# Minibinder design against a Halimedineae LAGLIDADG protein

The target was a homing endonuclease LAGLIDADG domain-containing protein from Halimedineae, possibly a single domain of it.

Target sequence: MDLYIQQIVIGCILGDGSITKSGCLQIEQSSKQKEYVYWKYEQLKSIVSDEPKRVNRYDKRTQCTYSSDRFYTRALFKQLRKEFYPIEKKSIPLNVQNFLKAPVTLAVWYMDDGGRGANTKKGVILSVPNYDFESQLRLQTALKFNYGIDTTLHKNGQLYVPMSSYTTFDNCISPHIIPSMRYKLSITP

Starting minibinder: MTEQERFLEITLEIFIKIMKERGELNEESAEDFLRSMRMLMRFYGFSEEKQERILASFRERLRAAM

Here is the predicted structure of the unmutated complex.
Amino acid sequence: MDLYIQQIVIGCILGDGSITKSGCLQIEQSSKQKEYVYWKYEQLKSIVSDEPKRVNRYDKRTQCTYSSDRFYTRALFKQLRKEFYPIEKKSIPLNVQNFLKAPVTLAVWYMDDGGRGANTKKGVILSVPNYDFESQLRLQTALKFNYGIDTTLHKNGQLYVPMSSYTTFDNCISPHIIPSMRYKLSITP
Amino acid sequence: MTEQERFLEITLEIFIKIMKERGELNEESAEDFLRSMRMLMRFYGFSEEKQERILASFRERLRAAM
């Protein structure tokens, strides 16, 4: 498997992607992010069978139907599933520093889980509230170790990238941010 | 210092900072952290002697930070 494809796959797993029990990577994004889901499809095309398909879900609480676009890779990721799903719930493995080290990996994770911080014009966040504390600590440590990016971990599960690390962060990921996601960068043309 | 040892050092520094800021650094949280560090050192393949030496050093630093 091409190294670039592996780097994108890891970014998806860290973010919104999931691995099925059979070892397929499932990618699903809101239909409002059509450019983004199709960008992922094009990058992963050599390991994907079918184009993204529309999925509609009714939410009883809001009484609304929400649309997303979804595709699956071939069953290639049973080993990564063992590492990221040791108890059937996604968590960050002990050796995440071996996976989280490429610029595009961080960019994909950011496009999934990232955004501008509330009440700040220049800092950004990676939102990881669903990971346990040890997972959050491992991600924070890997960002420092592999990228030289300092973060603070807020109680609400947000990893904040302060302005003192923002230039390092932006230089790393901005070449990989797709046009429709450029609003997530602190400085936009 | 090896890259693995540097990674352990950074992890300890970040842990102490977070737990002090939250007022949650105590004997229980420190021992939980040390168990996690032992798992990581076993994953790295460190000898039992090296593991005990690092854990003893980390324990002292955790207690000093309480």
């Amino acid at each position: 498997m091409d190294l670039y494809i592996q780097q994108i796959v890891i970014g998806c797993i860290l973010g919104d992607g999931s691995i099925t029990k059979s070892g397929c990577l499932q990618i699903e994004q809101s239909s409002k992010q059509k450019e983004y889901v199709y960008w992922k499809y094009e990058q992963l095309k050599s390991i994907v069978s079918d184009e993204p398909k529309r999925v509609n879900r009714y939410d009883k609480r809001t009484q609304c139907t929400y649309s997303s676009d979804r595709f699956y890779t071939r069953a290639l990721f049973k080993q990564l599933r063992k590492e990221f799903y040791p108890i059937e719930k996604k968590s960050i493995p002990l050796n995440v520093q071996n996976f989280l080290k490429a610029p595009v990996t961080l960019a994909v994770w950011y496009m999934d889980d990232g955004g501008r911080g509330a009440n700040t014009k220049k800092g950004v966040i990676l939102s990881v509230p669903n990971y346990d504390f040890e997972s959050q600590l491992r991600l924070q440590t890997a960002l420092k170790f592999n990228y030289g990016i300092d973060t603070t971990l807020h109680k609400n599960g947000q990893l904040y990238v302060p302005m003192s690390s923002y230039t390092t962060f932006d230089n790393c990921i901005s070449p990989h941010i797709i046009p429709s996601m450029r609003y997530k960068l602190s400085i936009t043309p | 210092m090896t890259e693995q040892e540097r990674f352990l050092e950074i992890t300890l520094e970040i842990f102490i900072k977070i737990m002090k800021e939250r007022g949650e650094l105590n004997e229980e949280s420190a021992e939980d952290f040390l168990r996690s560090m032992r798992m990581l050192m076993r994953f790295y393949g460190f000898s039992e002697e090296k593991q005990e030496r690092i854990l003893a050093s980390f324990r002292e630093r955790l207690r000093a930070a309480m």

All structures, and every rise or fall in binding, were computational predictions that no measurement confirmed.

## Round 1: Glu3Tyr + Phe43Leu

Glu3Tyr + Phe43Leu decreased predicted affinity relative to the starting design, which served as the parent sequence. The binder's Glu3, in helix 1, had rested against target Phe145, and its Phe43, in helix 2, against target Asn95. The variant could not be placed reliably on the target, leaving the new contacts unknown, and neither substitution was kept.

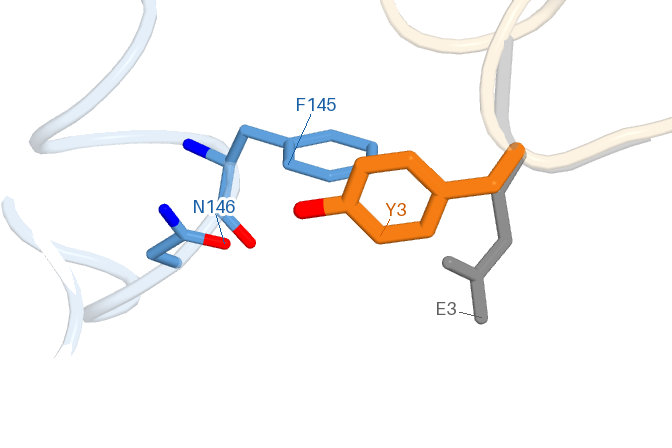
Glu3Tyr overlaid on the parent's pose near target Phe145 and Asn146, with the old side chain gray, the new one orange and target residues blue. Only one of the repeated predictions is pictured each time, with dashes for its possible hydrogen bonds; the discussion ignores those that don't recur across predictions.

## Round 2: Phe7Leu + Leu40Gln

Predicted affinity fell with Phe7Leu + Leu40Gln. In the parent, Phe7 of helix 1 lay against target Gln97, Thr141 and Phe145, while Leu40 of helix 2 met Leu94 in a target loop. No dependable binding mode emerged. Leucine may have covered less surface than the phenyl ring, but the pairing left the cause open.

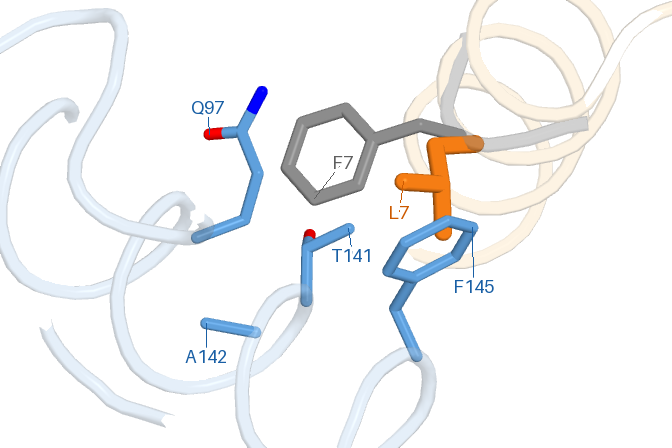
Phe7Leu superimposed on the parent's pose, with target Gln97, Thr141, Ala142 and Phe145.

## Round 3: Arg22Asp + Phe43Arg

Arg22Asp + Phe43Arg lowered predicted affinity, and the modelled placement was uncertain. The binder's Arg22, in helix 1, had lain alongside target Lys155, and its Phe43 beside target Asn95. An acid near lysine might seem attractive, but aspartate is much shorter than arginine and may have lost the side-by-side contact.

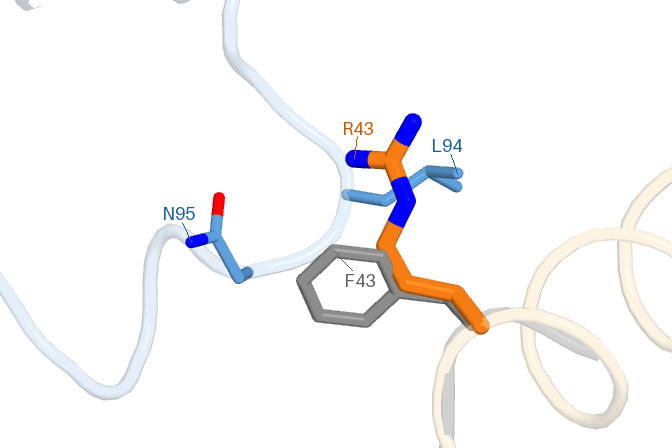
Phe43Arg laid onto the parent's pose, beside target Leu94 and Asn95.

## Round 4: Ile14Thr + Leu40Ile

With Ile14Thr + Leu40Ile, predicted affinity decreased. The binder's Ile14, in helix 1, had nestled against Leu137, Gln140 and Thr141 on a target helix, and its Leu40 against target Leu94. The variant's position was unresolved. Threonine probably offered too little nonpolar surface, although isoleucine's branching close to the backbone could also have mattered at position 40.

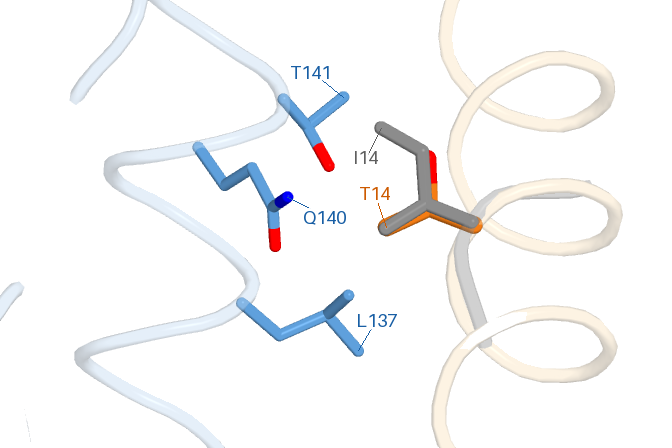
Ile14Thr overlaid on the parent's pose, with target Leu137, Gln140 and Thr141.

## Round 5: Phe7Asp + Tyr44His

Phe7Asp + Tyr44His brought a drop in predicted affinity. Both original binder residues had touched target Gln97, Phe7 through packing and Tyr44, in helix 2, through a hydrogen bond. With no trustworthy complex to inspect, plausible costs were a charge beside target Phe145 and a histidine too short to preserve that bond.

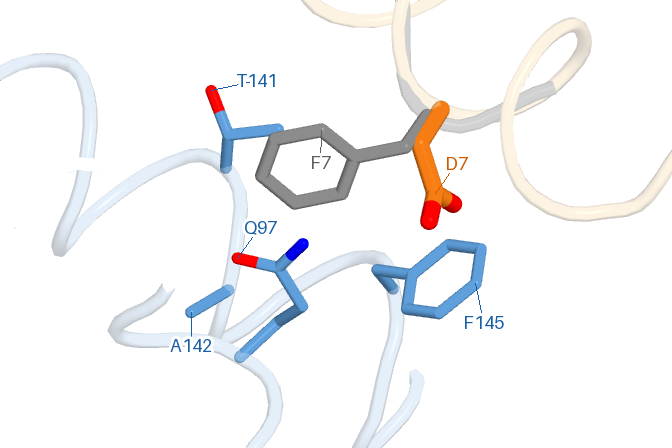
Phe7Asp in the frame of the parent's pose, among target Gln97, Thr141, Ala142 and Phe145.

## Round 6: Phe7Val + Arg22Ile

Predicted affinity declined for Phe7Val + Arg22Ile, which did not dock convincingly. Valine kept binder position 7 hydrophobic, but was probably too small to span target Gln97, Thr141 and Phe145 as phenylalanine had. Isoleucine also removed the long arginine that had reached target Lys155.

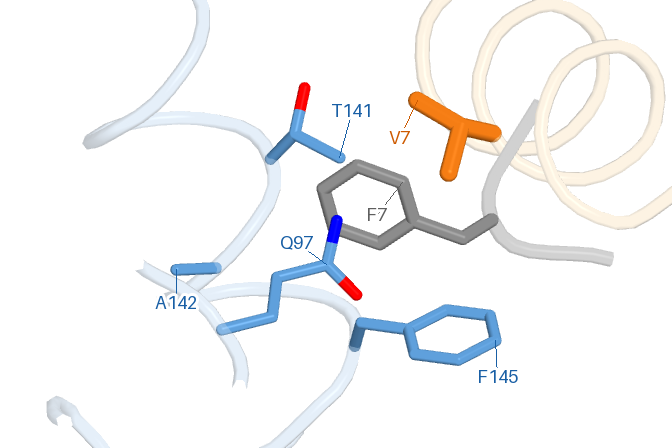
Phe7Val with target Gln97, Thr141, Ala142 and Phe145.

## Round 7: Arg6Tyr + Thr11Leu

Arg6Tyr + Thr11Leu reduced predicted affinity. In the parent's helix 1, Arg6 had leaned on target Phe145 and Thr11 on target Leu137. Tyrosine and leucine looked like reasonable partners for those nonpolar residues, yet the model found no reliable arrangement. The old contacts did not explain the result.

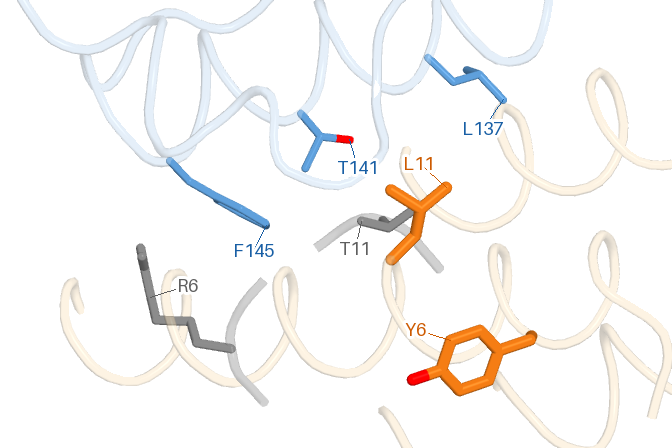
Thr11Leu and Arg6Tyr with target Leu137, Thr141 and Phe145.

## Round 8: Glu3Asp + Arg22Thr

The pair Glu3Asp + Arg22Thr decreased predicted affinity and left the binder's placement in doubt. Aspartate preserved the charge of the binder glutamate next to target Phe145, whereas threonine gave up both the charge and the length of the arginine next to target Lys155. The second change was chemically greater, but its effect was not isolated.

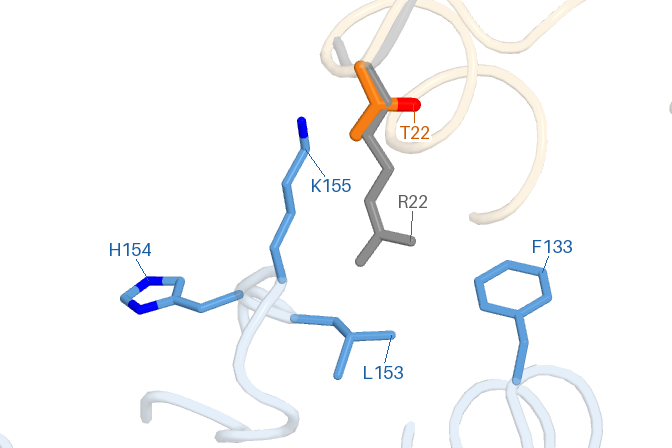
Arg22Thr superimposed on the parent's pose, with target Phe133, Leu153, His154 and Lys155.

## Round 9: Ile10Ala + Ile14Ser

After Ile10Ala + Ile14Ser, predicted affinity went down. The binder's Ile10 had covered target Thr141, Lys144 and Phe145, and Ile14, one helical turn away, had covered target Leu137, Gln140 and Thr141. Shrinking both likely stripped away a continuous hydrophobic ridge, though no credible pose was available to show it.

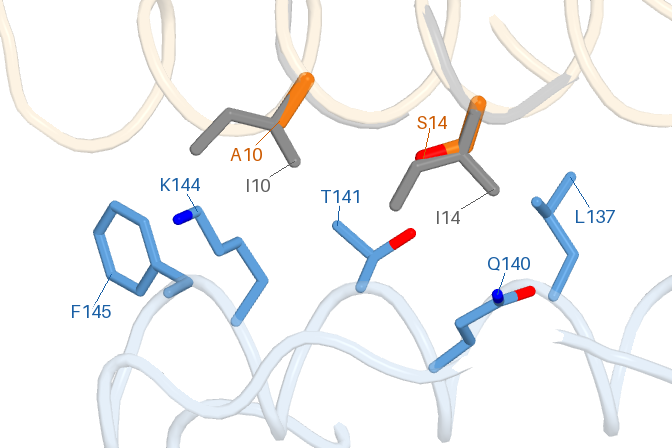
Ile14Ser and Ile10Ala laid onto the parent's pose, with target Leu137, Gln140, Thr141, Lys144 and Phe145.

## Round 10: Ile14Thr + Arg22Leu

Ile14Thr + Arg22Leu lowered predicted affinity without yielding a well-defined complex. Threonine again replaced the binder isoleucine facing target Leu137, while leucine replaced the arginine beside target Lys155. A second decrease with Ile14Thr suggested that position 14 needed its nonpolar bulk, although the accompanying substitutions could have contributed both times.

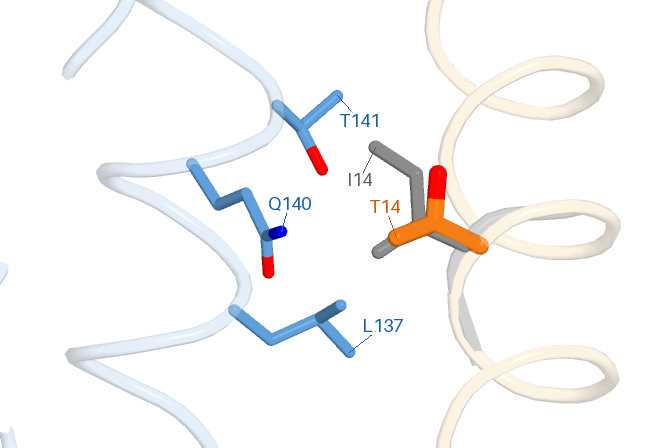
Ile14Thr overlaid on the parent's pose, facing target Leu137, Gln140 and Thr141.

## Round 11: Phe7Gln + Arg22Val

A decrease in predicted affinity followed Phe7Gln + Arg22Val. The binder lost its aromatic ring beside target Gln97, Thr141 and Phe145, along with its long side chain beside target Lys155. The new contacts could not be determined, but flexible, polar glutamine was probably a poor substitute for a flat hydrophobic face.

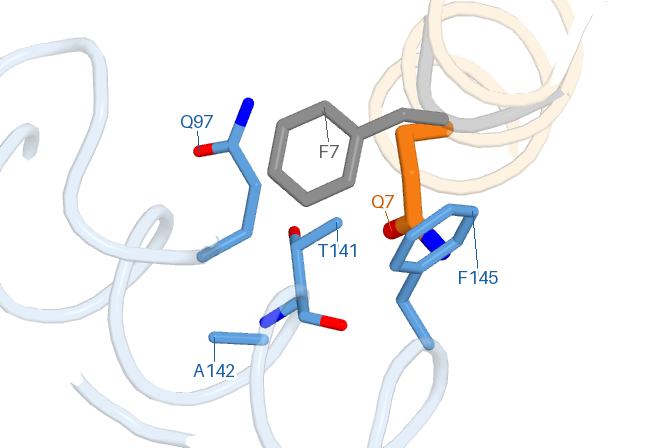
Phe7Gln superimposed on the parent's pose, with target Gln97, Thr141, Ala142 and Phe145.

## Round 12: Thr11Gln + Phe43Tyr

For Thr11Gln + Phe43Tyr, predicted affinity was lower and the binding mode unsettled. The binder's Thr11 had touched target Leu137, and its Phe43 target Asn95. Glutamine, like leucine earlier, may have been too large at position 11. Tyrosine added a hydroxyl near the asparagine, with no evidence of a resulting hydrogen bond.

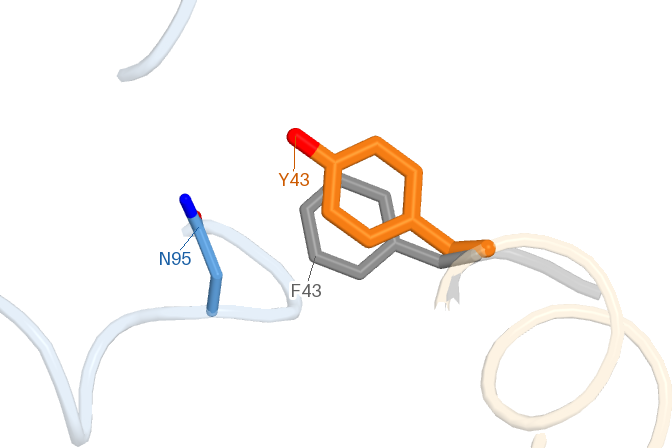
Phe43Tyr laid onto the parent's pose, near target Asn95.

## Round 13: Glu3Arg + Phe33Tyr

Glu3Arg + Phe33Tyr decreased predicted affinity, so the starting design remained the parent sequence. One substitution reversed the binder's charge near target Phe145. The other added a hydroxyl to the helix 2 ring that had contacted target Leu137. Burying an unpaired hydroxyl can be costly, but the pose was too uncertain to establish this.

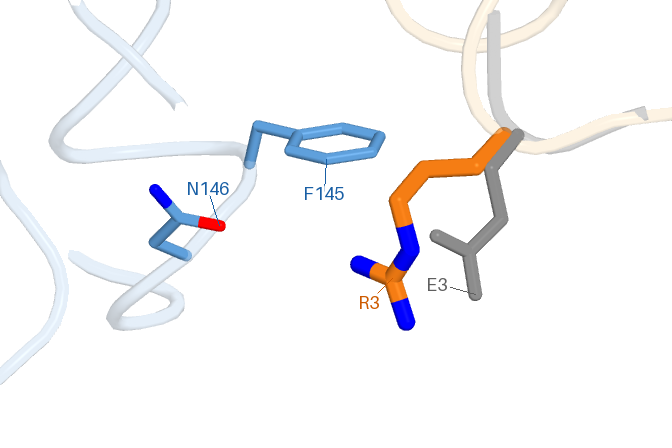
Glu3Arg overlaid on the parent's pose, with target Phe145 and Asn146.

## Round 14: Met19Leu + Phe43Ala

Met19Leu + Phe43Ala increased predicted affinity by a large margin. In the binder's helix 1, Met19 had only grazed target Phe133, whereas Leu19 sat firmly against it. Ala43 gave up the phenylalanine's contact with target Asn95 and just brushed target Leu94. Elsewhere, binder Phe7 gained contact with target Ala142, and binder Thr11 formed a hydrogen bond to target Thr141.

Leucine may have fitted the target's aromatic ring better, and removing bulk at position 43 may have let the helices settle more closely. Their contributions could not be separated. Both were carried into the new parent sequence.

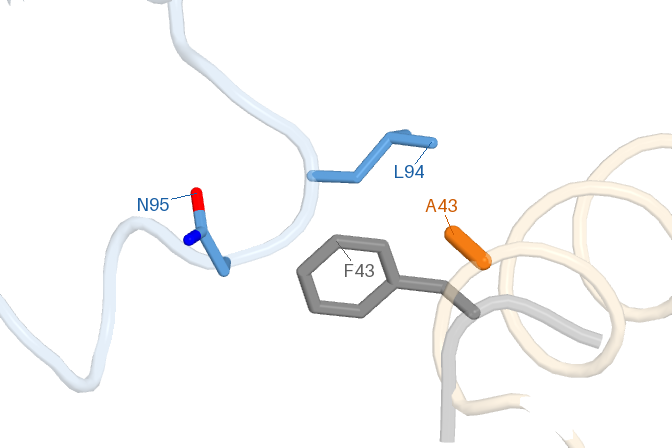
Phe43Ala with target Leu94 and Asn95.

## Round 15: Ile14Gly + Ala43Tyr

Against the new parent, Ile14Gly + Ala43Tyr cut predicted affinity sharply, and no reliable pose remained. Glycine removed the binder side chain that had covered target Leu137, Gln140 and Thr141, and it also tends to destabilize helices. Tyrosine restored bulk where alanine had lightly touched target Leu94. Either could have been responsible, and both were discarded.

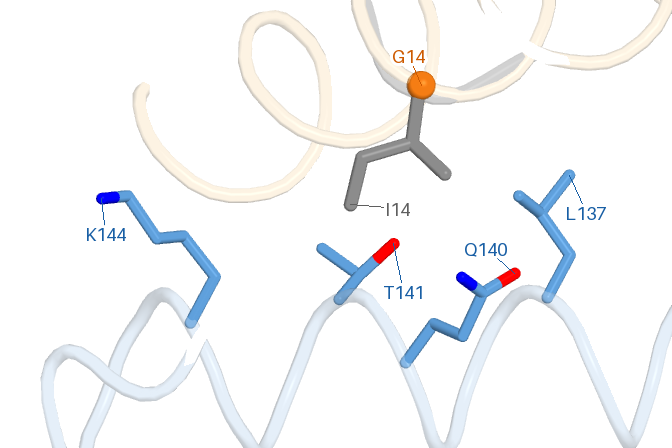
Ile14Gly superimposed on the parent's pose, with target Leu137, Gln140, Thr141 and Lys144.

## Round 16: Arg6Tyr + Ile14Gln

Predicted affinity dropped steeply with Arg6Tyr + Ile14Gln, whose orientation on the target was unclear. The binder's Arg6 had met target Phe145, possibly benefiting from the attraction between a cation and an aromatic ring. Glutamine retained size at position 14 but brought a polar amide toward target Leu137, suggesting that bulk alone was insufficient there.

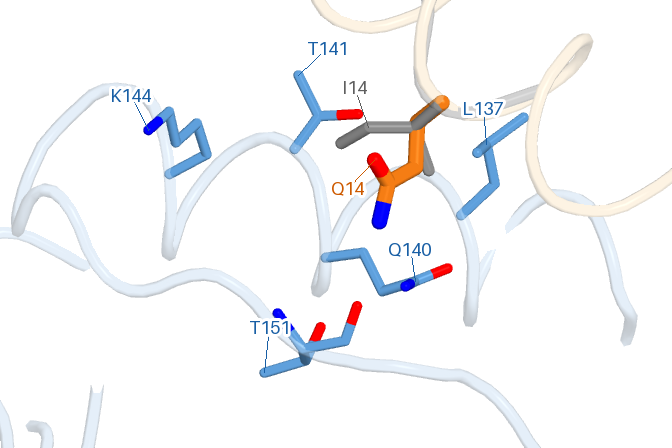
Ile14Gln laid onto the parent's pose, with target Leu137, Gln140, Thr141, Lys144 and Thr151.

## Round 17: Glu3Leu + Phe7Tyr

Glu3Leu + Phe7Tyr produced a large decrease in predicted affinity. The binder's Leu3 still touched target Phe145. Its Tyr7 kept contact with target Gln97, Thr141 and Phe145 and added a hydrogen bond to Gln97, but no longer reached target Ala142. Binder Met39 gained contact with target Leu94, while the hydrogen bond from binder Thr11 to target Thr141 disappeared.

Accommodating the hydroxyl may have shifted helix 1 out of its close fit, though Leu3 could have shared the blame. The new hydrogen bond did not rescue the design, and the parent sequence was retained.

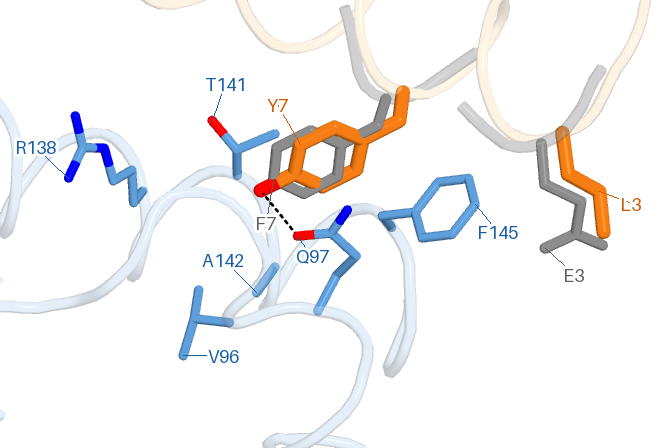
Phe7Tyr and Glu3Leu with target Val96, Gln97, Arg138, Thr141, Ala142 and Phe145.

## Round 18: Glu3Asp + Leu40Gln

Predicted affinity rose with Glu3Asp + Leu40Gln. The binder's Asp3 maintained the contact with target Phe145. Its Gln40 stayed against target Leu94, as leucine had, and added a hydrogen bond to that residue's backbone. Loops often leave backbone groups available, so the amide plausibly gained a partner without sacrificing packing.

Both substitutions were kept, though neither was tested alone. Each had appeared in a variant with lower predicted affinity, in rounds 8 and 2 respectively, so those decreases may have reflected the accompanying substitutions or the earlier parent.

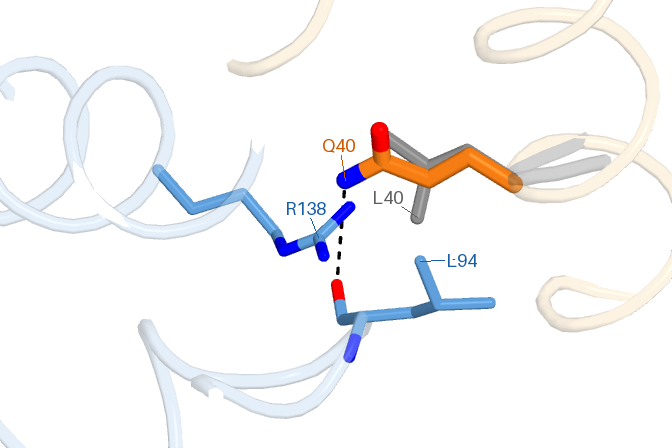
Leu40Gln with target Leu94 and Arg138.

## Final design

The best design carried Glu3Asp + Met19Leu + Leu40Gln + Phe43Ala. Its predicted affinity was far higher than the starting design's, and its interface was modelled with confidence.

Final sequence: MTDQERFLEITLEIFIKILKERGELNEESAEDFLRSMRMQMRAYGFSEEKQERILASFRERLRAAM

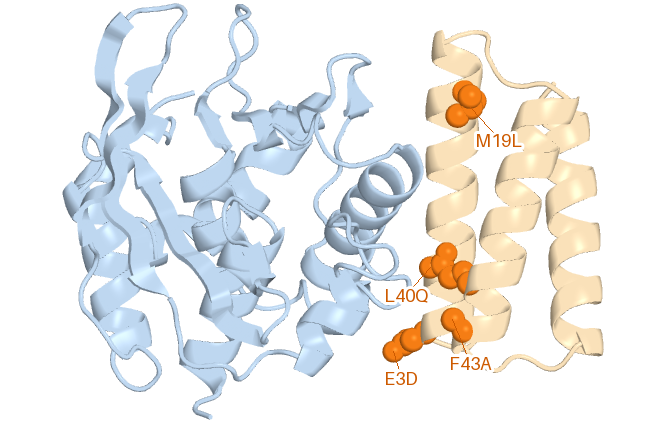
The whole final complex, with the target pale blue, the binder pale orange and side chains that differ from the start as orange spheres.

## What the predictions favored

The predictions favored a largely hydrophobic face on binder helix 1, laid along the target from Phe133 to Phe145. Binder Phe7 supplied an aromatic ring against target Gln97, Thr141, Ala142 and Phe145, while binder Ile10 and Ile14 covered the stretch from target Leu137 to Phe145. Binder Phe15, Ile18, Leu19 and Phe33 extended this nonpolar surface over target Phe133, Leu137 and Leu153. The compact binder Thr11 both touched target Leu137 and hydrogen-bonded to target Thr141.

Around this core, the predictions favored polar side chains with nearby partners. Binder Gln40 bonded to the backbone of target Leu94, and binder Tyr44 to target Gln97. In the final model, binder Arg22 bonded to the backbone of target Leu153, and Glu24, in a binder loop, formed a salt bridge with target Lys155. An acid at binder position 3 and arginine at 6 flanked target Phe145, and a small alanine at binder position 43 sat against target Leu94.

The changes to avoid, by these predictions, were replacing binder Phe7, even with tyrosine, shrinking Ile10, making position 14 smaller or polar, enlarging Thr11, shortening Arg22 and placing a bulky side chain at 43. Because every substitution was tested in a pair, these preferences remained inferences, best supported at positions 7, 14 and 22, where several different replacements all accompanied lower predicted affinity.